Biochemist: The target is a Vibrio acyloxyacyl hydrolase, possibly just one domain of it.

Target sequence: MGVTFCFSSAVYCQSWFDSVSVGAGTSFDHEFLAHIGIQHNFDKQWWESDSGSLSAYLDLSLNNWSLPGKDDLRIVAISPVFSYQFSTRLFGAKPNLECGIGGSYISEYVFNDRDMGGKFQFEDRIAFGLRYDFGTLMLTYLHYSNGGIYSQNAGMNSVLLKFRYFW

Starting minibinder: SSSRRRRRIRRLIIRMFLLAPLIHLSDYIDEHGDGGDGDDDDDKAKSAVKAEAFAAFFLEFLAELFDDD

Structure prediction before any mutation:
């Protein structure tokens, strides 16, 4: 009963999630960022042409922001991402451009003297880099703000180098 | 893929492209545009529109994710 359910759930999770990511970077205010994530890639491509094709994935992530002498800020996010893979080859890989917007939940809404208004934040990104058969290496610009939902809206900006592995 | 799926995907991208700049720039606009007494009702209306648009985009993206055609 419980063992069969757990085994079936683990097999389903493996087939549903098909990549993992790790990354590190810095905010524009010199906070250190560490990233882990798992993704579900859409199993289809669109707009196939000689120049490239479009794909998409859902990114489930946990980010940690830290600054010496302060408690860490934890961010959990779920973000739709559209990814365009160019057909050109560069260093054994294909250039890749990503854009996305999602939602996130942050552990604290005042961090390093920024008042972000509340614990819900939109997460948006633009990224570019290289896609290999086994994964991607992406330079990612990542932004958090609440869109005006709260009375205060100090945004957070960052640059992150992210490695994604496809299994 | 069907032409209906291609139209849905195009619509999702257009929604993201229109919505993302408004959300991205919201902290900049709020920092430079704080106002007077009527702002609470105006701010709530503007925030509700953005939140509703994001929710619709997100739910349609999830629906597309589970669509097996």
């Amino acid at each position: 009963m419980g063992v069969t359910f757990c085994f079936s759930s683990a097999v389903y999770c493996q087939s549903w999630f098909d990549s993992v990511s790790v990354g590190a970077g810095t905010s524009f205010d010199h906070e250190f960022l560490a990233h882990i994530g798992i993704q579900h890639n859409f199993d289809k491509q669109w707009w196939e042409s000689d120049s490239g094709s479009l794909s998409a994935y859902l990114d489930l992530s946990l980010n940690n922001w830290s600054l010496p002498g302060k408690d860490d800020l934890r961010i959990v996010a779920i973000s739709p991402v559209f990814s365009y893979q160019f057909s050109t080859r560069l260093f054994g890989a294909k250039p890749n451009l990503e854009c996305g917007i999602g939602g996130s939940y942050i552990s604290e809404y005042v961090f390093n003297d920024r008042d972000m208004g509340g614990k819900f934040q939109f997460e948006d990104r633009i990224a570019f880099g290289l896609r290999y058969d086994f994964g991607t290496l992406m330079l990612t610009y990542l932004h958090y703000s609440n869109g005006g939902i709260y009375s205060q809206n100090a945004g957070m900006n960052s640059v992150l180098l992210k490695f994604r592995y496809f299994w | 893929s069907s032409s209906r799926r291609r139209r849905r995907i195009r619509r999702l991208i257009i929604r993201m492209f229109l919505l993302a700049p408004l959300i991205h720039l919201s902290d900049y606009i709020d920092e430079h545009g704080d106002g007077g007494d009527g702002d609470d009702d105006d701010d709530k209306a503007k925030s509700a529109v953005k939140a509703e648009a994001f929710a619709a985009f997100f739910l349609e993206f999830l629906a597309e994710l589970f669509d097996d055609d």

What is the site like?

Structural biologist: It is a surface of strands and flanking loops, with both hydrophobic and polar patches, and the binder lays two helices across it. Every structure and every shift in binding here is computed, not measured.

Biochemist: Is Phe57Leu + Phe61Met + Leu65Pro predicted to compromise recognition?

Structural biologist: Yes, severely, and no reliable pose emerges. These second-helix residues cover a hydrophobic patch including the target's Phe42, Leu58, Pro80 and Phe82. Two rings go and proline can break a helix, but the effects can't be separated. The starting sequence remains the working design.

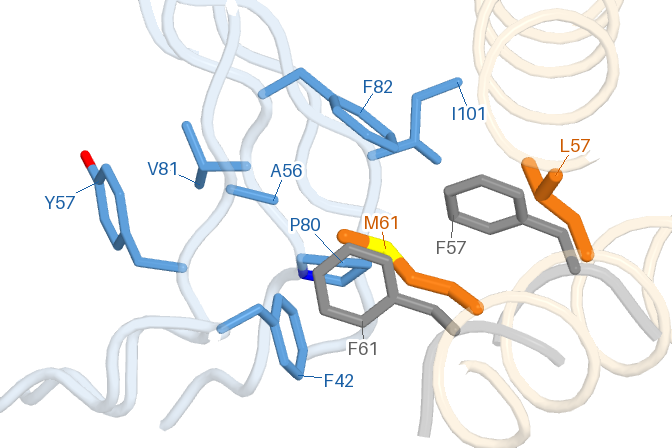
Phe57Leu and Phe61Met near target Phe42, Pro80 and Phe82, with old side chains gray, new ones orange and target residues blue. In every panel, a dashed line is a polar contact in that particular model; some don't hold up in repeat predictions, and the text doesn't count them.

Biochemist: Which direction does predicted binding move with Ser26Asn?

Structural biologist: Sharply downward. The serine hydrogen-bonds to the target's Ser145, Asn153 and Gly147 backbone, whereas asparagine keeps only the Gly147 link. The longer side chain probably fits this polar niche poorly.

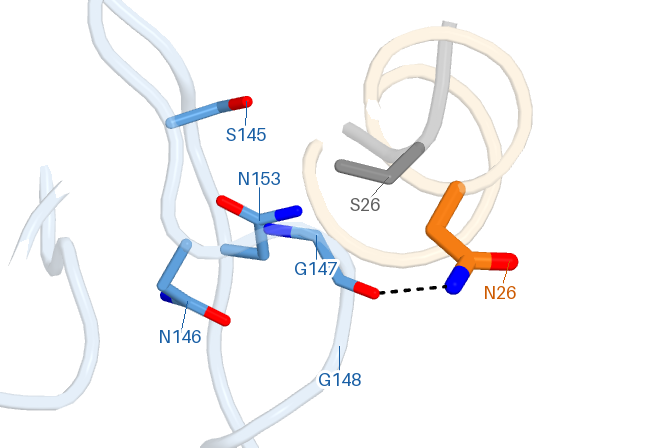
Ser26Asn beside target Ser145, Gly147 and Asn153.

Biochemist: Does Phe54His tend to improve or spoil modelled binding?

Structural biologist: It spoils it badly, leaving no dependable pose. The phenylalanine lies against the target's Ile101, Gly102 and Phe122, a nonpolar surface that presumably offers histidine's nitrogens no partner.

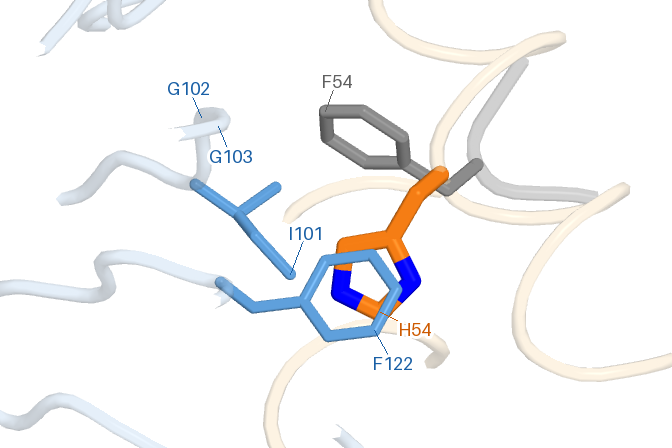
Phe54His, overlaid on the earlier pose, near target Ile101, Gly102 and Phe122.

Biochemist: Would Phe17Leu make a stronger or weaker candidate?

Structural biologist: Neither; it is predicted to be about equivalent. Neither side chain touches the target consistently here, and the phenylalanine stays.

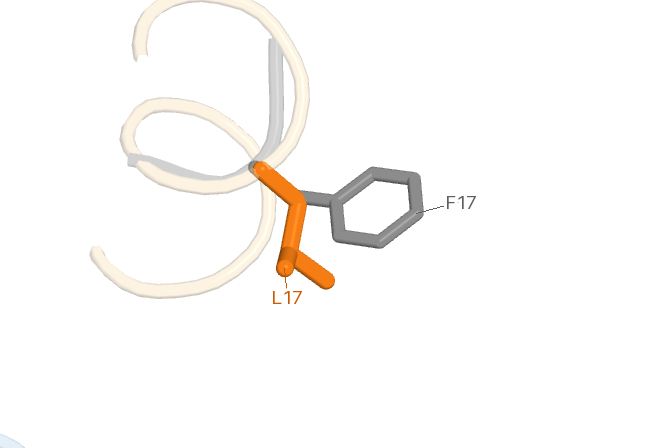
Phe17Leu, with no target residue close enough to draw.

Biochemist: Is Ile13Gln expected to compromise recognition?

Structural biologist: Yes, greatly. The isoleucine nestles among the target's Trp47, Leu54 and Phe82, and with glutamine the binder finds no convincing placement. Burying an amide there is probably costly.

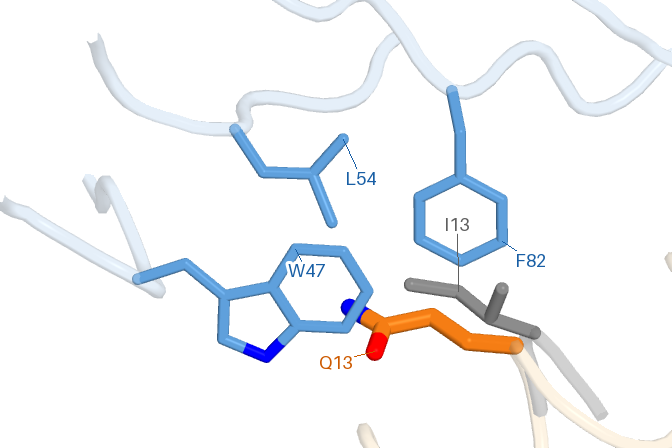
Ile13Gln among target Trp47, Leu54 and Phe82.

Biochemist: Which way does binding go with Leu62Phe?

Structural biologist: Downward, in the prediction. Both side chains touch the target's Leu58, so the ring adds bulk without a new partner, though the contacts don't really explain the drop.

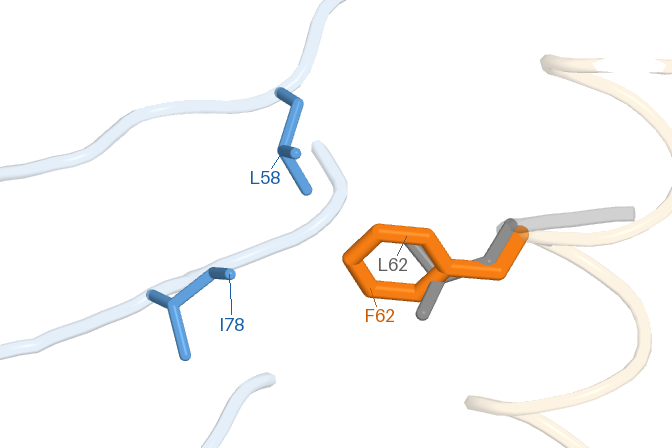
Leu62Phe near target Leu58 and Ile78.

Biochemist: Does His24Gln improve or spoil predicted binding?

Structural biologist: It seems to do neither. The histidine hydrogen-bonds to the target's Asp124 and rests against Tyr141 and His143. Glutamine keeps those neighbors, bonding to Tyr141 and, through backbone, to Asp124. One polar arrangement apparently substitutes for another, and histidine stays.

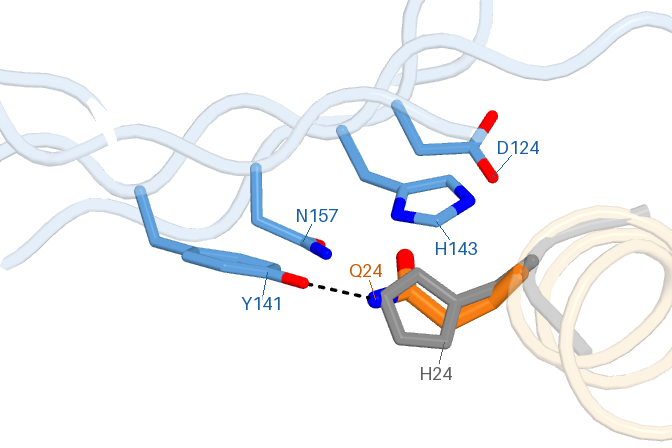
His24Gln beside target Asp124, Tyr141 and His143.

Biochemist: Is Ile9Val + Ile13Val + Phe58Tyr a stronger or weaker candidate?

Structural biologist: Much weaker, by prediction. Val9 still meets the target's Trp46, but Val13 no longer reaches Leu54. Tyr58 stays against the target's Pro80 and trades hydrophobic contact with Ile78 for a hydrogen bond to its backbone. Looser packing may be responsible, but no one change can be blamed.

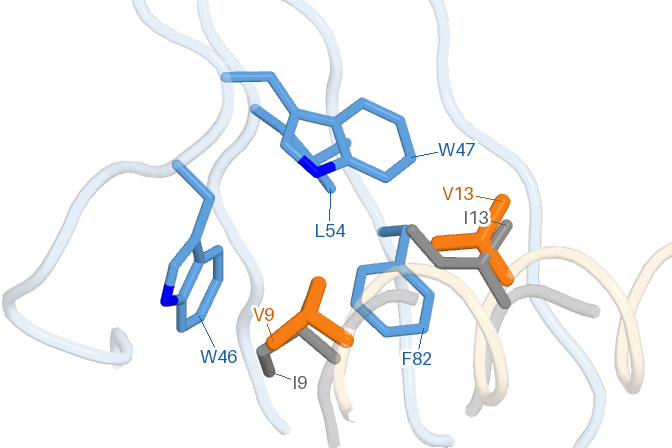
Ile9Val and Ile13Val near target Trp46, Trp47, Leu54 and Phe82.

Biochemist: Does Arg10Leu compromise recognition in the model?

Structural biologist: No, predicted recognition improves, and this becomes the working design. Both residues lean on the target's Trp47, but leucine offers its ring an uncharged, hydrophobic surface, plausibly a better match. The binder's Ile9 also takes over from Ile13 in touching that tryptophan.

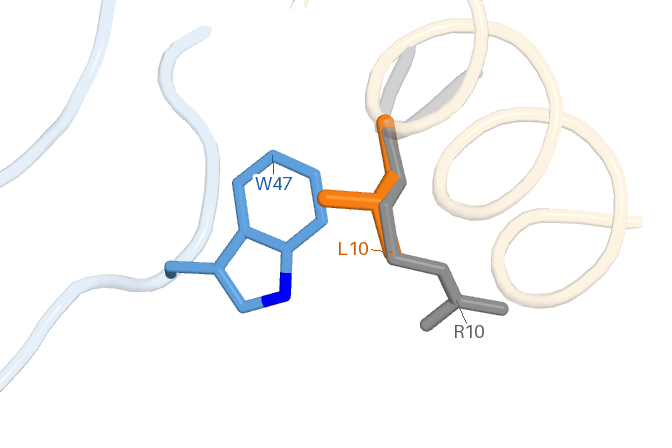
Arg10Leu against target Trp47.

Biochemist: Where does predicted binding move with Glu31Val + Phe54Met + Leu65Asp?

Structural biologist: Far downward, with no trustworthy pose. Glu31 has no steady contact to lose. However, methionine removes the ring from the target's Ile101 and Phe122, and aspartate brings charge to where leucine meets the target's Phe42 and Leu58. Either could be damaging.

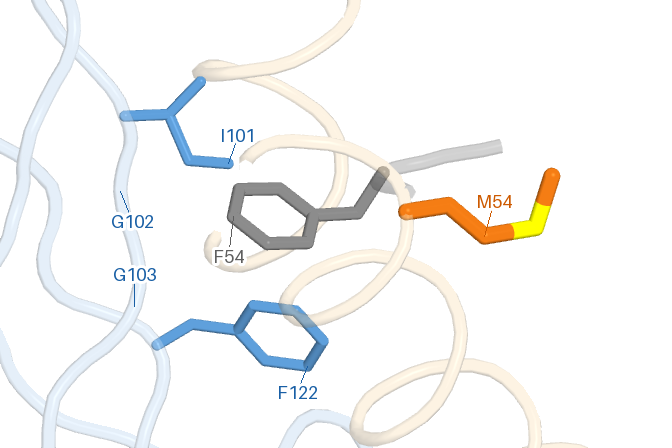
Phe54Met, overlaid on the earlier pose, near target Ile101, Gly102, Gly103 and Phe122.

Biochemist: Does Arg5Gln + Asp30Tyr + Phe54His tend to help or spoil binding?

Structural biologist: It is predicted to spoil it badly, and the pose is again uncertain. Arg5 only grazes the target, while Asp30 hydrogen-bonds to the target's Asn153. Phe54His is very damaging alone, so it could account for this, leaving the other two untested in effect.

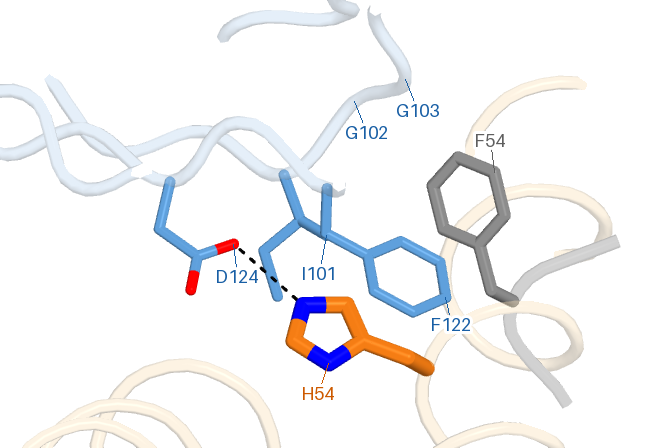
Phe54His near target Ile101, Phe122 and Asp124.

Biochemist: Would Phe17Tyr be stronger or weaker?

Structural biologist: Far weaker, the prediction says. In the working design Phe17 touches the target's Cys99, and tyrosine loses that contact. Since leucine is tolerated in the starting design, the hydroxyl may be the trouble, but the contacts don't explain so large a fall.

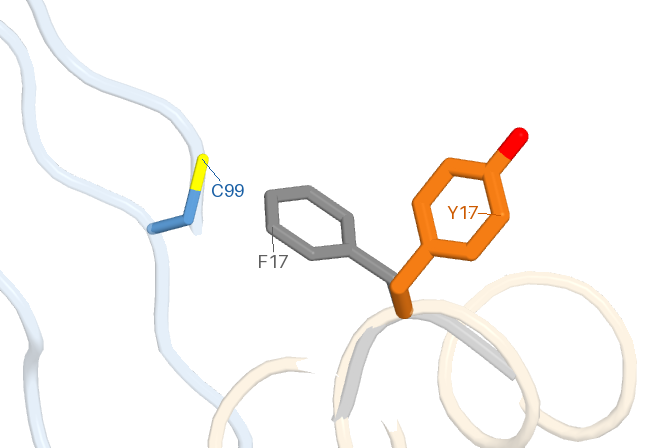
Phe17Tyr near target Cys99.

Biochemist: Is Arg6Glu predicted to compromise recognition?

Structural biologist: No, it is essentially unaffected. Arginine touches the target's Trp46 and Trp47, glutamate only Trp47. Charge seems to matter little here, and arginine stays.

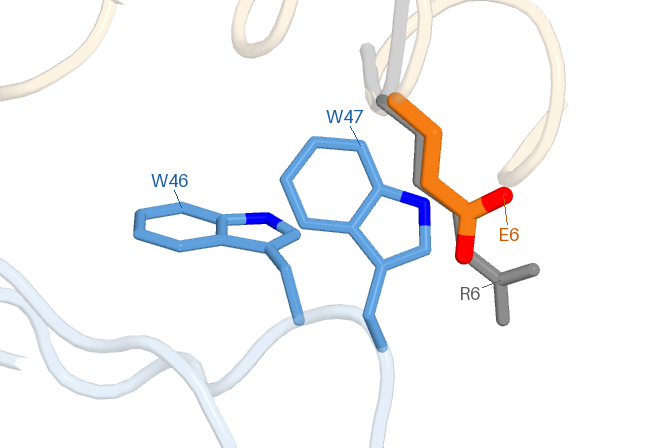
Arg6Glu beside target Trp46 and Trp47.

Biochemist: Which direction does modelled binding take with Phe58Trp?

Structural biologist: Steeply downward. Tryptophan keeps the target's Ile78 and Pro80 and adds Leu58, but the binder's Ile23 and Phe57 lose the target's Ile101, and His24 loses its hydrogen bond to Asp124. The larger ring may shift the binder's seating.

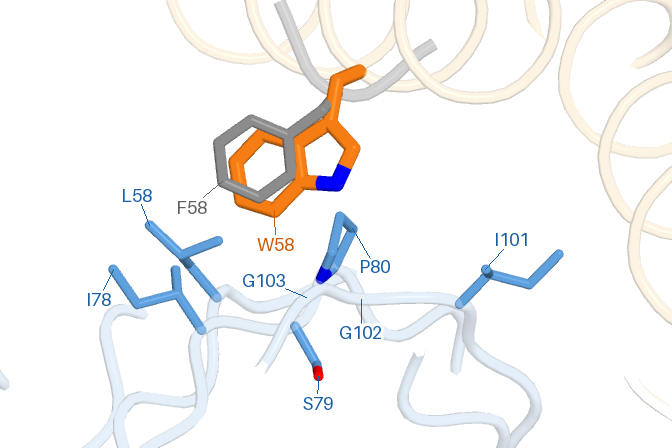
Phe58Trp near target Leu58, Ile78, Pro80 and Ile101.

Biochemist: Does Ala20Ile + Asp30Tyr + Glu64Ala improve or spoil things?

Structural biologist: It improves predicted binding, and all three enter the working design. Ile20 settles against the target's Ile101, which alanine only brushes. Tyr30 gives up the hydrogen bond to the target's Asn153 but lies along it and Gln152. Ala64 keeps contact with the target's Phe42 without glutamate's charge. Added nonpolar contact may help, though the credit can't be divided.

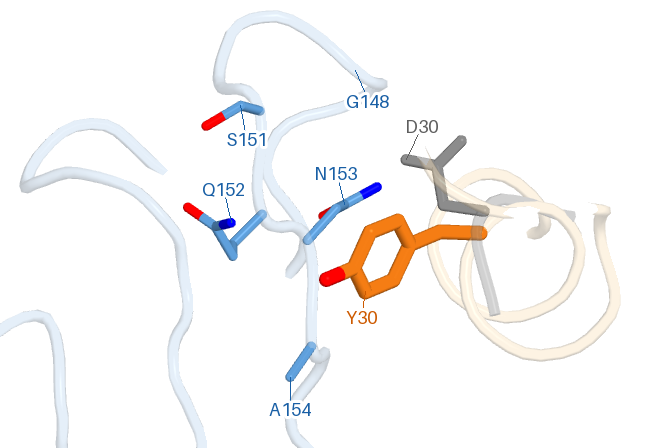
Asp30Tyr beside target Gln152, Asn153 and Ala154.

Biochemist: Is Lys50Ile a stronger or weaker candidate?

Structural biologist: Stronger, by prediction, so it is carried forward. Lysine hydrogen-bonds to the backbone of the target's Gly147, while isoleucine meets Phe122 instead. Covering that ring seems worth more than the lost bond.

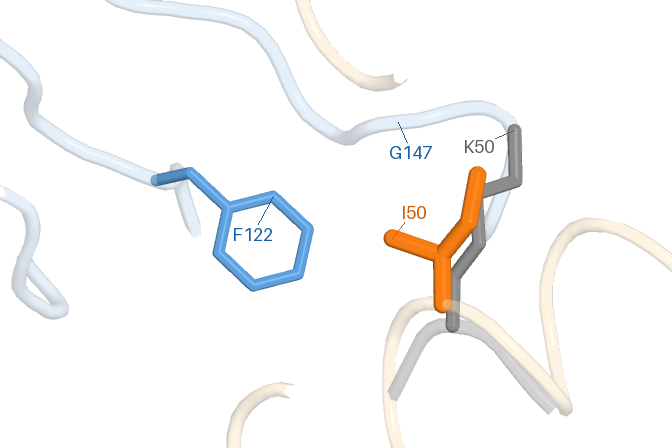
Lys50Ile near target Phe122 and Gly147.

Biochemist: Does Arg6Glu compromise recognition in this working design?

Structural biologist: No, predicted recognition is again about the same. Both residues touch the target's Trp47, and arginine is retained.

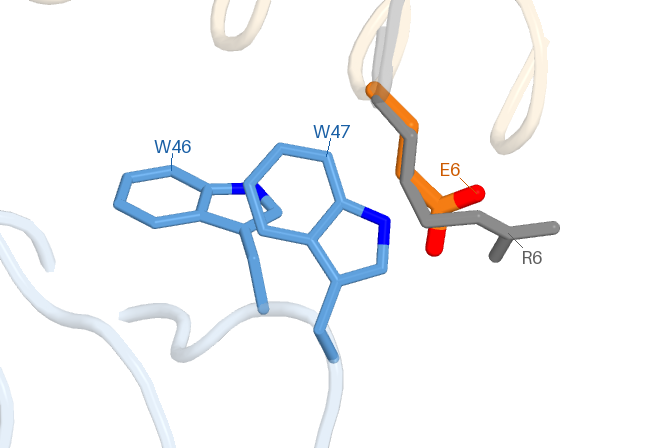
Arg6Glu in the updated design, near target Trp46 and Trp47.

Biochemist: Which design is best overall?

Structural biologist: The one carrying Arg10Leu + Ala20Ile + Asp30Tyr + Lys50Ile + Glu64Ala. Its predicted binding is far better than at the start, with a confidently modelled interface.

Final sequence: SSSRRRRRILRLIIRMFLLIPLIHLSDYIYEHGDGGDGDDDDDKAKSAVIAEAFAAFFLEFLAALFDDD

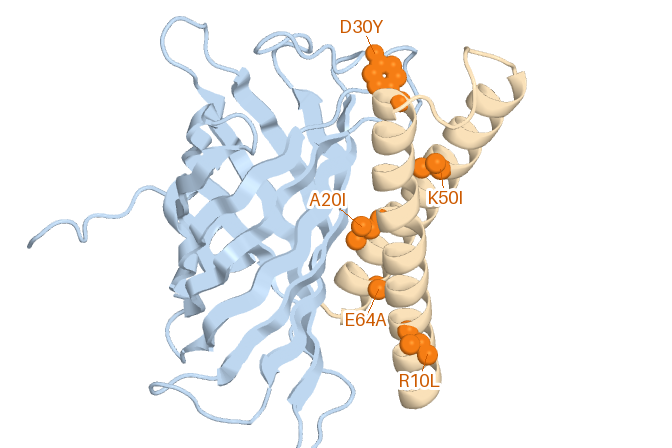
The final complex, with the target pale blue, the binder pale orange and side chains that differ from the start as orange spheres.

Biochemist: So what does this target want from a binder?

Structural biologist: The predictions favor well-fitted hydrophobic side chains: binder Leu10 at the target's Trp47, Ile13 at Phe82, Ile50 and Phe54 at Phe122, and Phe58 at Ile78 and Pro80. The binder's Phe57, Phe61 and Leu65 appear to extend that core, and Ile20, Tyr30 and Ala64 are favored together, though each trio is supported only through combined changes.

On the polar side, they favor small, hydrogen-bonding Ser26 by the target's Asn153, and histidine or glutamine at binder position 24 by Tyr141 and His143. Binder position 6 accepts either charge. They disfavor polar replacements at binder positions 13 and 54, tyrosine at 17, and extra bulk at 26, 58 and 62.